Mutating a minibinder against the chaperone NapD

A phenylalanine stands out from a strand of NapD, a chaperone from Alphaproteobacteria, in a site made largely of β-strands and bordered by acidic loop residues. The binder is a helical miniprotein of 74 residues. All structures here are computed, and every effect on binding is a model's judgment of the interface, not a measurement.

Target sequence: MSDPRWHVSSAVVTVADGAWQEVRRLVEAIDGVEVHGGDDTRLIVTIEGTSTGQLGDKLTEINLMEGVLAANMVFEHAEEPEETTCHST

Starting binder: NNLSKAERRVQAKESHAPVLLALLRFKSENGPVSVKELLEAKIVQEAYEKARPWFESNGIMLEEFIRNFLRAVQ

The two are predicted to dock like this:
Amino acid sequence: MSDPRWHVSSAVVTVADGAWQEVRRLVEAIDGVEVHGGDDTRLIVTIEGTSTGQLGDKLTEINLMEGVLAANMVFEHAEEPEETTCHST
Amino acid sequence: NNLSKAERRVQAKESHAPVLLALLRFKSENGPVSVKELLEAKIVQEAYEKARPWFESNGIMLEEFIRNFLRAVQ
């Protein structure tokens, strides 16, 4: 059984007026999601997981939160699989 | 070359998140901005220089990253 690939994305979460603290708390509770800052109306988050589908599921969960107006991915990156055994030295 | 999986993953997040924060800060302070204005902004360039090894190692173009950012913040 090979290790799953590691995926990370970053997203901008736009929040409704007055919802910033509650949304931050809910977002931070999702496994693999971290809040890195923001402004008055937006949060910058990173989302990590083991597949593009998992990142999308977490992004969907954020989009469905009370007080979230939008959550849009900026970038997604996947690590190369570790089972690759060739190394240049 | 001694970075563990966990360390590489922290490095990835700590490299690109500050670039996003710089983009957001510049846009928040200036309102409507273009890709070119964000590319040329000092705060963005300073964050990118610190993250440049990660962007370059992974083939990520700053200009495309900025375009995606603008799309995301509409």

Binder helix 1 runs from target W6 past H36 and I44 to D39. Helices 3 and 4 cover the target's V12, V74, H77 and that phenylalanine, F75. Each trial mutates the current lead, initially the starting binder.

Trial 1. L20->Q and L21->S change helix 1, where L20 rests on target I44 and V74, and L21 on H36, G37 and I44. With both in place, the binder is predicted to bind far worse, and neither is kept. Q20 retains its neighbours and hydrogen bonds to target S10 and the A11 backbone, while S21 hardly reaches the target. The polar bonds probably cannot repay the lost hydrophobic burial.

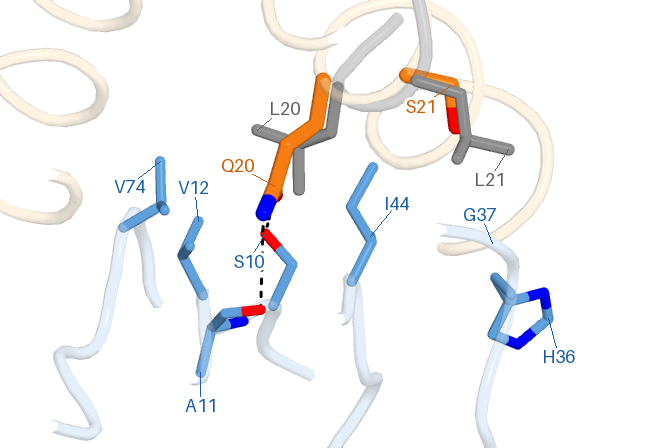
L20->Q and L21->S near target S10, H36, I44 and V74, with old side chains gray, new ones orange and target residues blue. Dashes in these pictures mark polar contacts in a single prediction; only those that persist from model to model count as bonds in the text.

Trial 2. A72->T replaces a helix 4 alanine that sits against target V12 and N72 and makes a backbone hydrogen bond to N72. With this mutation, predicted binding weakens, so alanine stays. T72 touches target N72 and V74 but loses V12 and the hydrogen bond. A branched side chain may be too bulky for so close an approach.

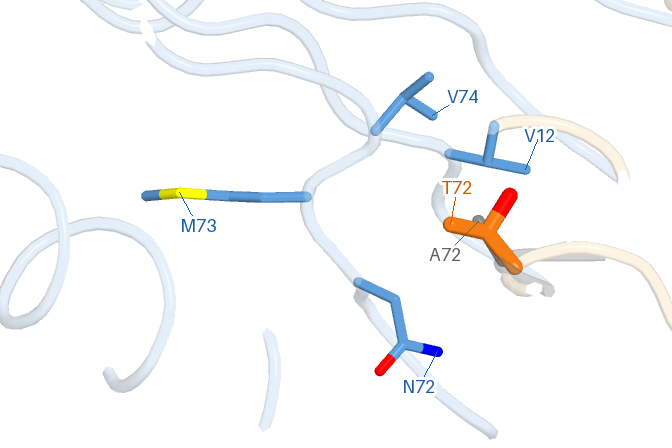
A72->T beside target V12, N72, M73 and V74.

Trial 3. W54->F, F65->L and V73->A shrink three side chains. Binder W54 lies on target F75 and H77, F65 on V74 and F75, and V73 on V12 and R42. Together they make the binder bind better in the model, and this becomes the current lead. F54 keeps H77, L65 only grazes its partners, and A73 makes a backbone hydrogen bond to R42. Binder A12 and H16 pick up target V8 and F75, respectively. Less bulk may let the helices settle differently, but no single mutation can be credited.

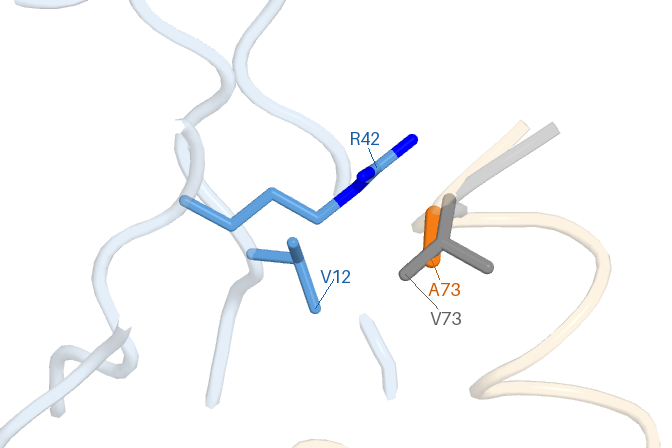
V73->A beside target V12 and R42.

Trial 4. K5->A removes a lysine early in helix 1 that touches target D3. With alanine in place, the binder is expected to bind about the same, and the current lead stands. A5 merely brushes target E79, which suggests that this peripheral contact contributes little.

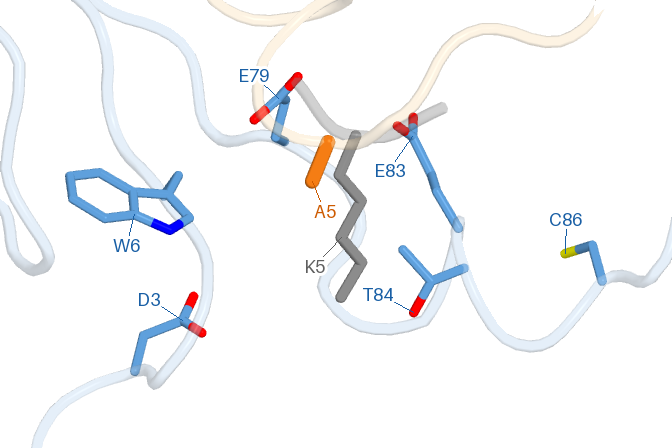
K5->A near target D3, W6 and E79.

Trial 5. L62->P and A73->V alter helix 4, where L62 has no lasting target contact and A73 bonds through its backbone to target R42. With the pair, modelled binding weakens, and both are dropped. V73 keeps that bond and contacts V12 and R42, P62 stays off the target, and binder R9 loses its salt bridge to target E48. Proline may disturb the helix, though valine could share the cost.

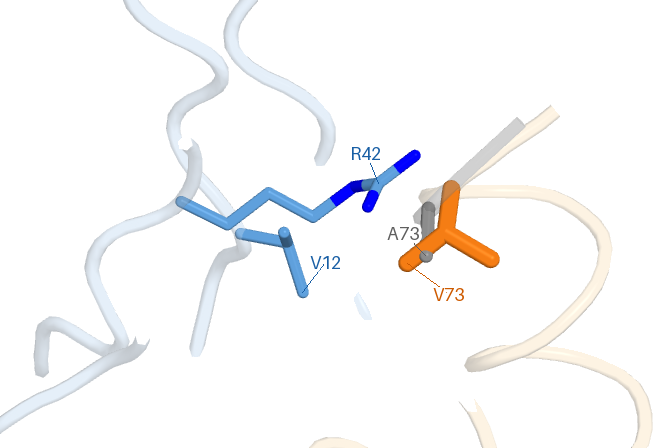
A73->V next to target V12 and R42.

Trial 6. R8->Y and A12->Y in helix 1 accompany N58->L in helix 3. R8 has no stable partner, A12 touches target V8, and N58 touches target H77. The set makes little difference to predicted binding and is not kept. Y8 hydrogen bonds to H77, while Y12 lies on target V8, S9 and H77 and bonds to the S10 and F75 backbones. L58 nearly loses H77. Gains and losses may cancel, but the contacts alone do not explain the tie.

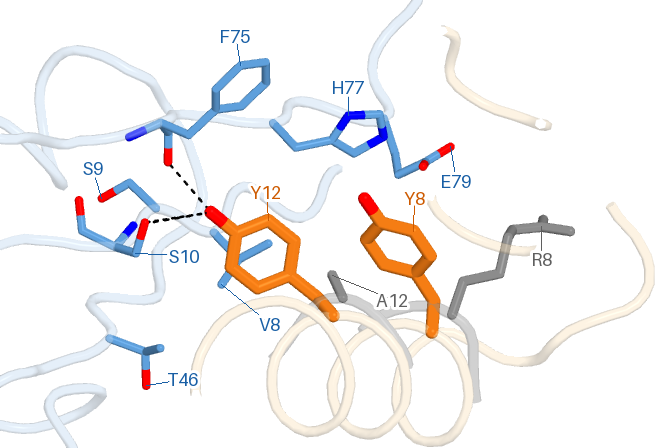
A12->Y and R8->Y near target V8, S10, F75 and H77.

Trial 7. R9->E, H16->N and A17->I fall along helix 1. R9 leans on target W6 and pairs with E48, H16 touches target F75, and A17 touches target H36. With these in place, the binder is predicted to bind worse, and the current lead stays. E9 disengages, N16 hydrogen bonds to target S10, and I17 adds target T46. Binder K13 loses T46 and its salt bridge to target E34. Repulsion between E9 and the acidic surface is one plausible cause.

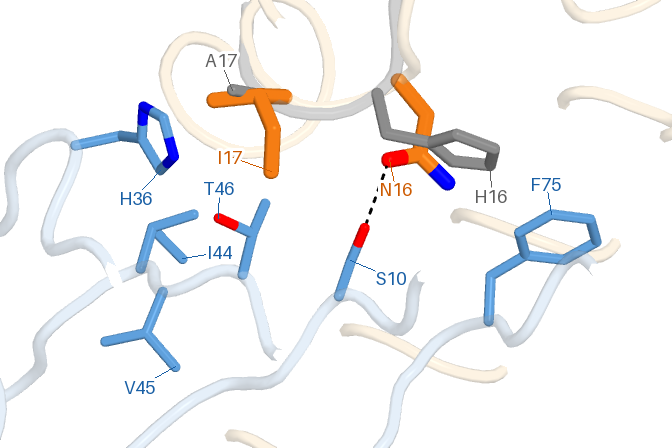
A17->I and H16->N near target S10, H36, T46 and F75.

Trial 8. H16->M replaces the helix 1 histidine resting on target F75. With methionine, computed binding improves, and this becomes the current lead. M16 keeps F75 and extends across target V8, S9 and S10. Binder F54 and N58 also reach F75, and R9 switches its salt bridge from target E48 to E79. A long, flexible nonpolar chain seems to follow this strand surface better than the polar ring.

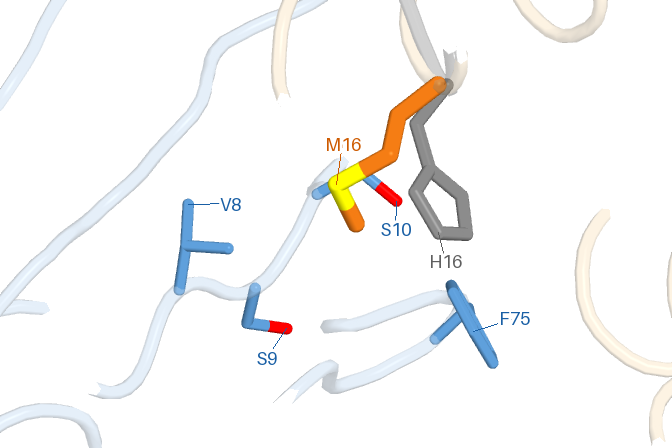
H16->M beside target V8, S9, S10 and F75.

Trial 9. A12->S changes an alanine now against target W6, and Q74->W changes the binder's last residue, which has no regular partner. The pair makes the binder bind far worse in the model and is discarded. S12 only skims target H77, and W74 lies on target R42. Binder R9 loses target E79, and M16 loses target V8. Either mutation might shift the binder's seating.

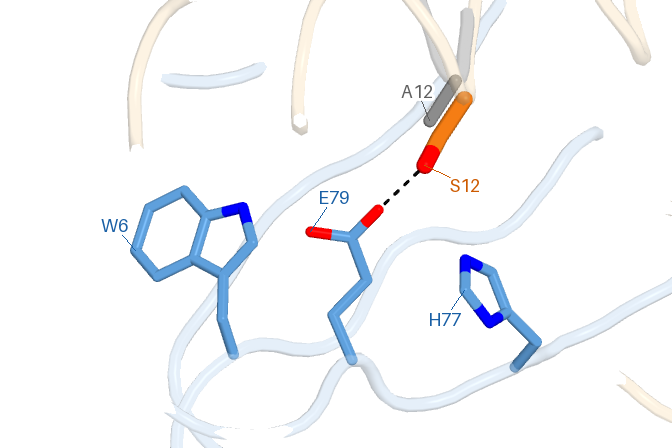
A12->S near target W6, H77 and E79.

Trial 10. R9->L, L24->H and A73->D come together. Binder R9 contacts target W6 and E79, L24 covers G38, D39, R42 and I44, and A73 meets R42. With these in place, the binder is expected to bind worse, and none is kept. L9 retains only W6. H24 hydrogen bonds to D39 but leaves G38 and I44, and D73 forms a salt bridge with R42. The new polar pairings apparently fail to offset the lost packing and the lost R9 salt bridge.

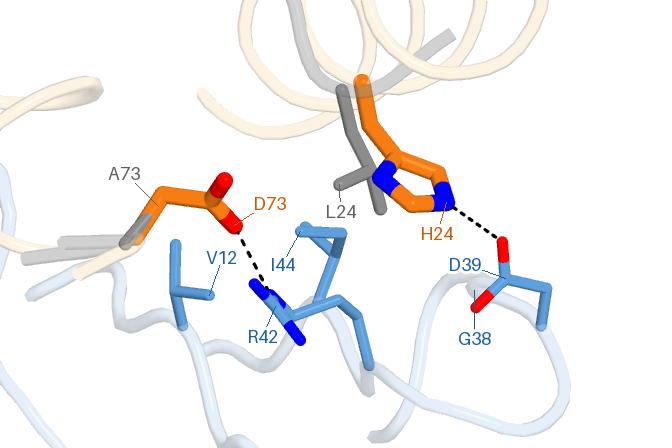
L24->H and A73->D around target G38, D39, R42 and I44.

Trial 11. R9->F, N58->T and F69->Y span three helices. Binder R9 engages target W6 and E79, N58 touches F75 and hydrogen bonds to H77, and F69 rests on V12. With the set, predicted binding weakens sharply, so the current lead stands. F9 lies on target W6, V8 and E48, T58 touches H77 without the bond, and Y69 keeps V12. Binder M16 loses target V8 and S10, and L20 loses target V74, suggesting a loosened centre.

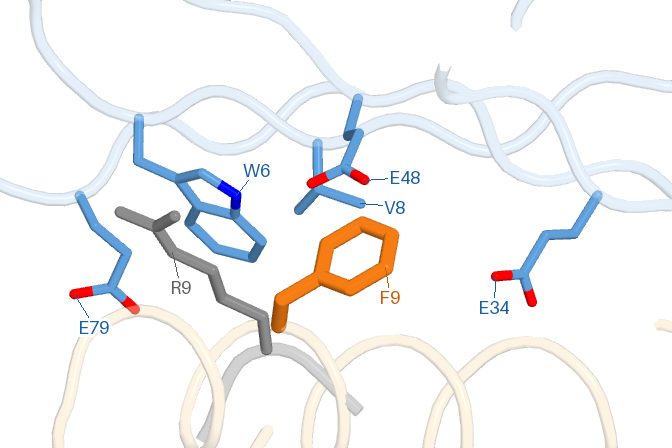
R9->F among target W6, V8, E48 and E79.

Trial 12. F54->N replaces the helix 3 ring lying against target F75 and H77. This makes the binder bind far worse by prediction, and phenylalanine stays. N54 holds no persistent contact, and binder M16 and L20 lose the same partners as in trial 11. The ring probably both covers this edge and helps keep helix 1 seated.

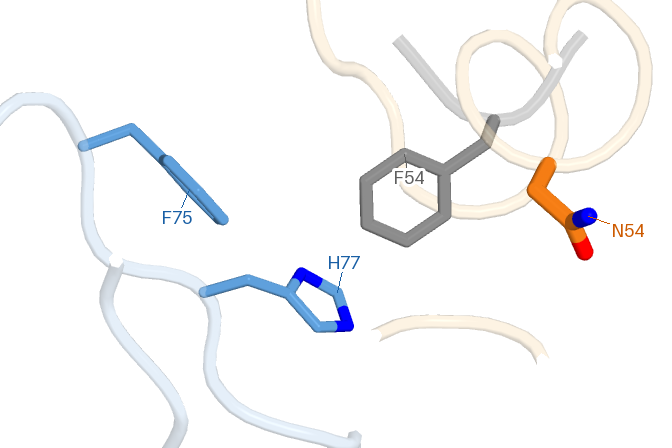
F54->N beside target F75 and H77.

Trial 13. M16->L, N68->G and A73->V are combined. Binder M16 spans target V8, S9, S10 and F75, N68 hydrogen bonds to the V74 backbone, and A73 meets R42. With these in place, the binder is modelled to bind worse, and all are dropped. L16 and G68 scarcely reach the target, while V73 touches target V12 and R42 without the backbone bond. Shorter reach at 16 and lost hydrogen bonds from helix 4 may both contribute.

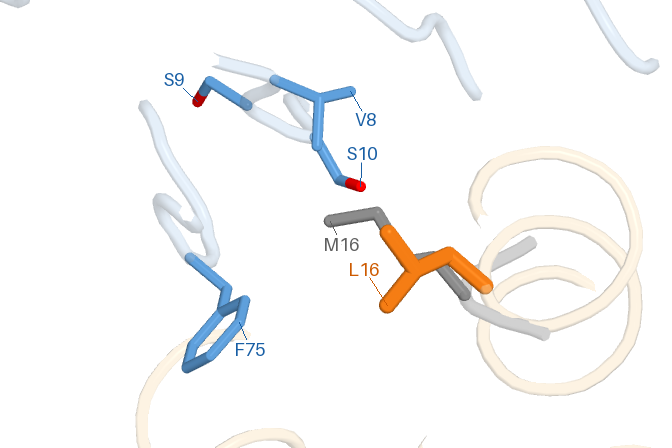
M16->L near target V8, S9, S10 and F75.

Trial 14. M16->A, made alone, trims the methionine lying across target V8, S9, S10 and F75. With alanine, computed binding weakens greatly, so methionine stays. A16 keeps only F75. Together with trial 8, this suggests that the value of this position lies in reaching the strand that carries V8 and S10.

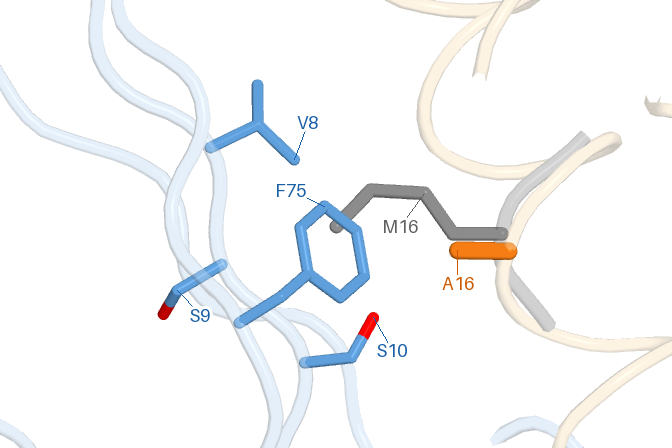
M16->A near target V8, S9, S10 and F75.

Trial 15. P18->I changes a helix 1 proline with no settled target contact, and L65->F restores the starting residue where leucine grazes target V74 and F75. The pair makes the binder bind better in the model, and this becomes the current lead. F65 presses on V74 and F75, while I18 stays off the target. Binder F54 and N58 give up F75, and N58 loses its hydrogen bond to target H77. Fuller packing or a more regular helix could be responsible, and since leucine at 65 also arrived in an improving trial, the ring's own share is uncertain.

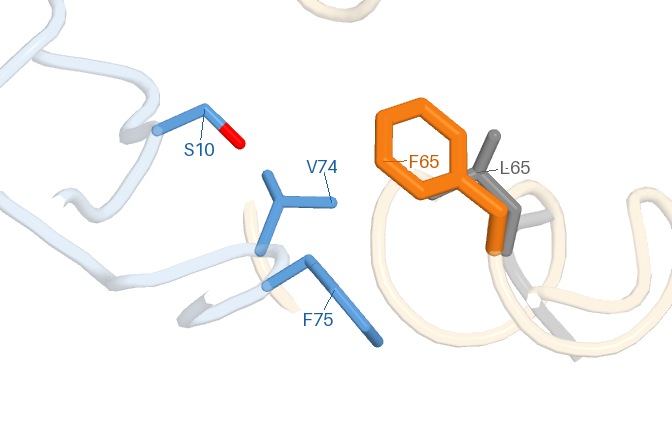
L65->F beside target S10, V74 and F75.

Trial 16. A17->G removes the helix 1 methyl group that touches target H36. With glycine in place, the binder is predicted to bind about the same, and the current lead keeps alanine. G17 has only glancing contact with target H36 and I44, and binder K13 loses target V8. The methyl group appears to add little.

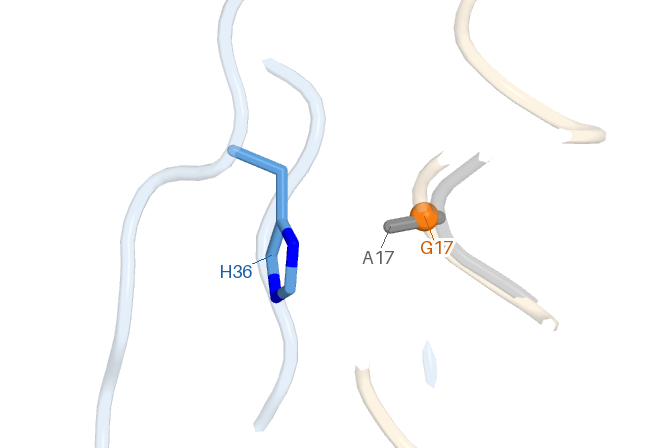
A17->G beside target H36.

Trial 17. M16->L joins K27->F in helix 1 and K50->E in helix 3. M16 lies on target V8, S10 and F75, and neither lysine has a consistent partner. With these mutations, predicted binding weakens, and none is kept. L16 has the same neighbours as methionine, F27 just brushes target R42, E50 stays clear, and binder K13 loses V8. The contacts explain little here, leaving leucine's shape or the altered charge as possibilities.

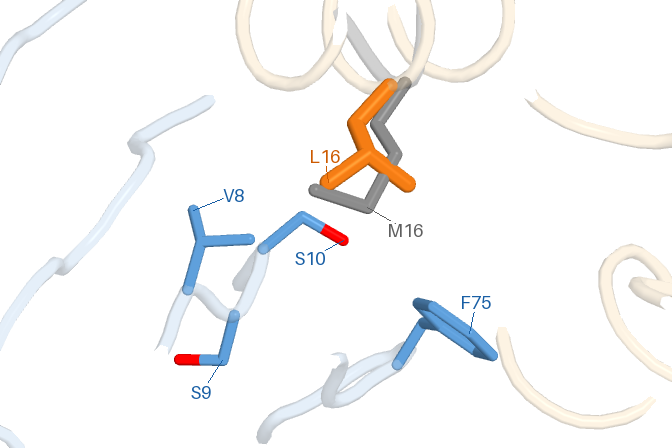
M16->L beside target V8, S9, S10 and F75.

The best design overall comes from trial 15. It carries H16->M, P18->I, W54->F and V73->A, has a confidently modelled interface, and is predicted to bind far better than the start.

Final binder: NNLSKAERRVQAKESMAIVLLALLRFKSENGPVSVKELLEAKIVQEAYEKARPFFESNGIMLEEFIRNFLRAAQ

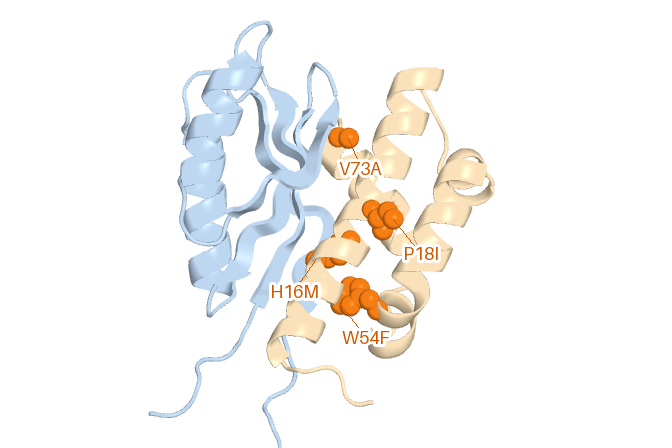
The final complex, with the target pale blue, the binder pale orange and side chains that differ from the start as orange spheres.

The predictions favor a hydrophobic face laid across the target's strands. On binder helix 1, that means methionine at 16 to span target V8, S10 and F75, and leucines at 20, 21 and 24 around target I44. Binder position 54 is best served by an aromatic ring against target H77, and 65 by a nonpolar side chain beside target V74 and F75. Alanines at 72 and 73 suit the close backbone approach to target N72 and R42. The best design also keeps binder N68 bonded to the target V74 backbone, and R9 and K13 paired with target glutamates, though none of these is tested alone. Binder positions 5 and 17 tolerate trimming.

The predictions most clearly disfavor alanine at 16, asparagine at 54 and threonine at 72. Combined mutations also argue, less directly, against acid at 9, proline within helix 4, and trading the interface leucines for polar side chains, even when these make new hydrogen bonds.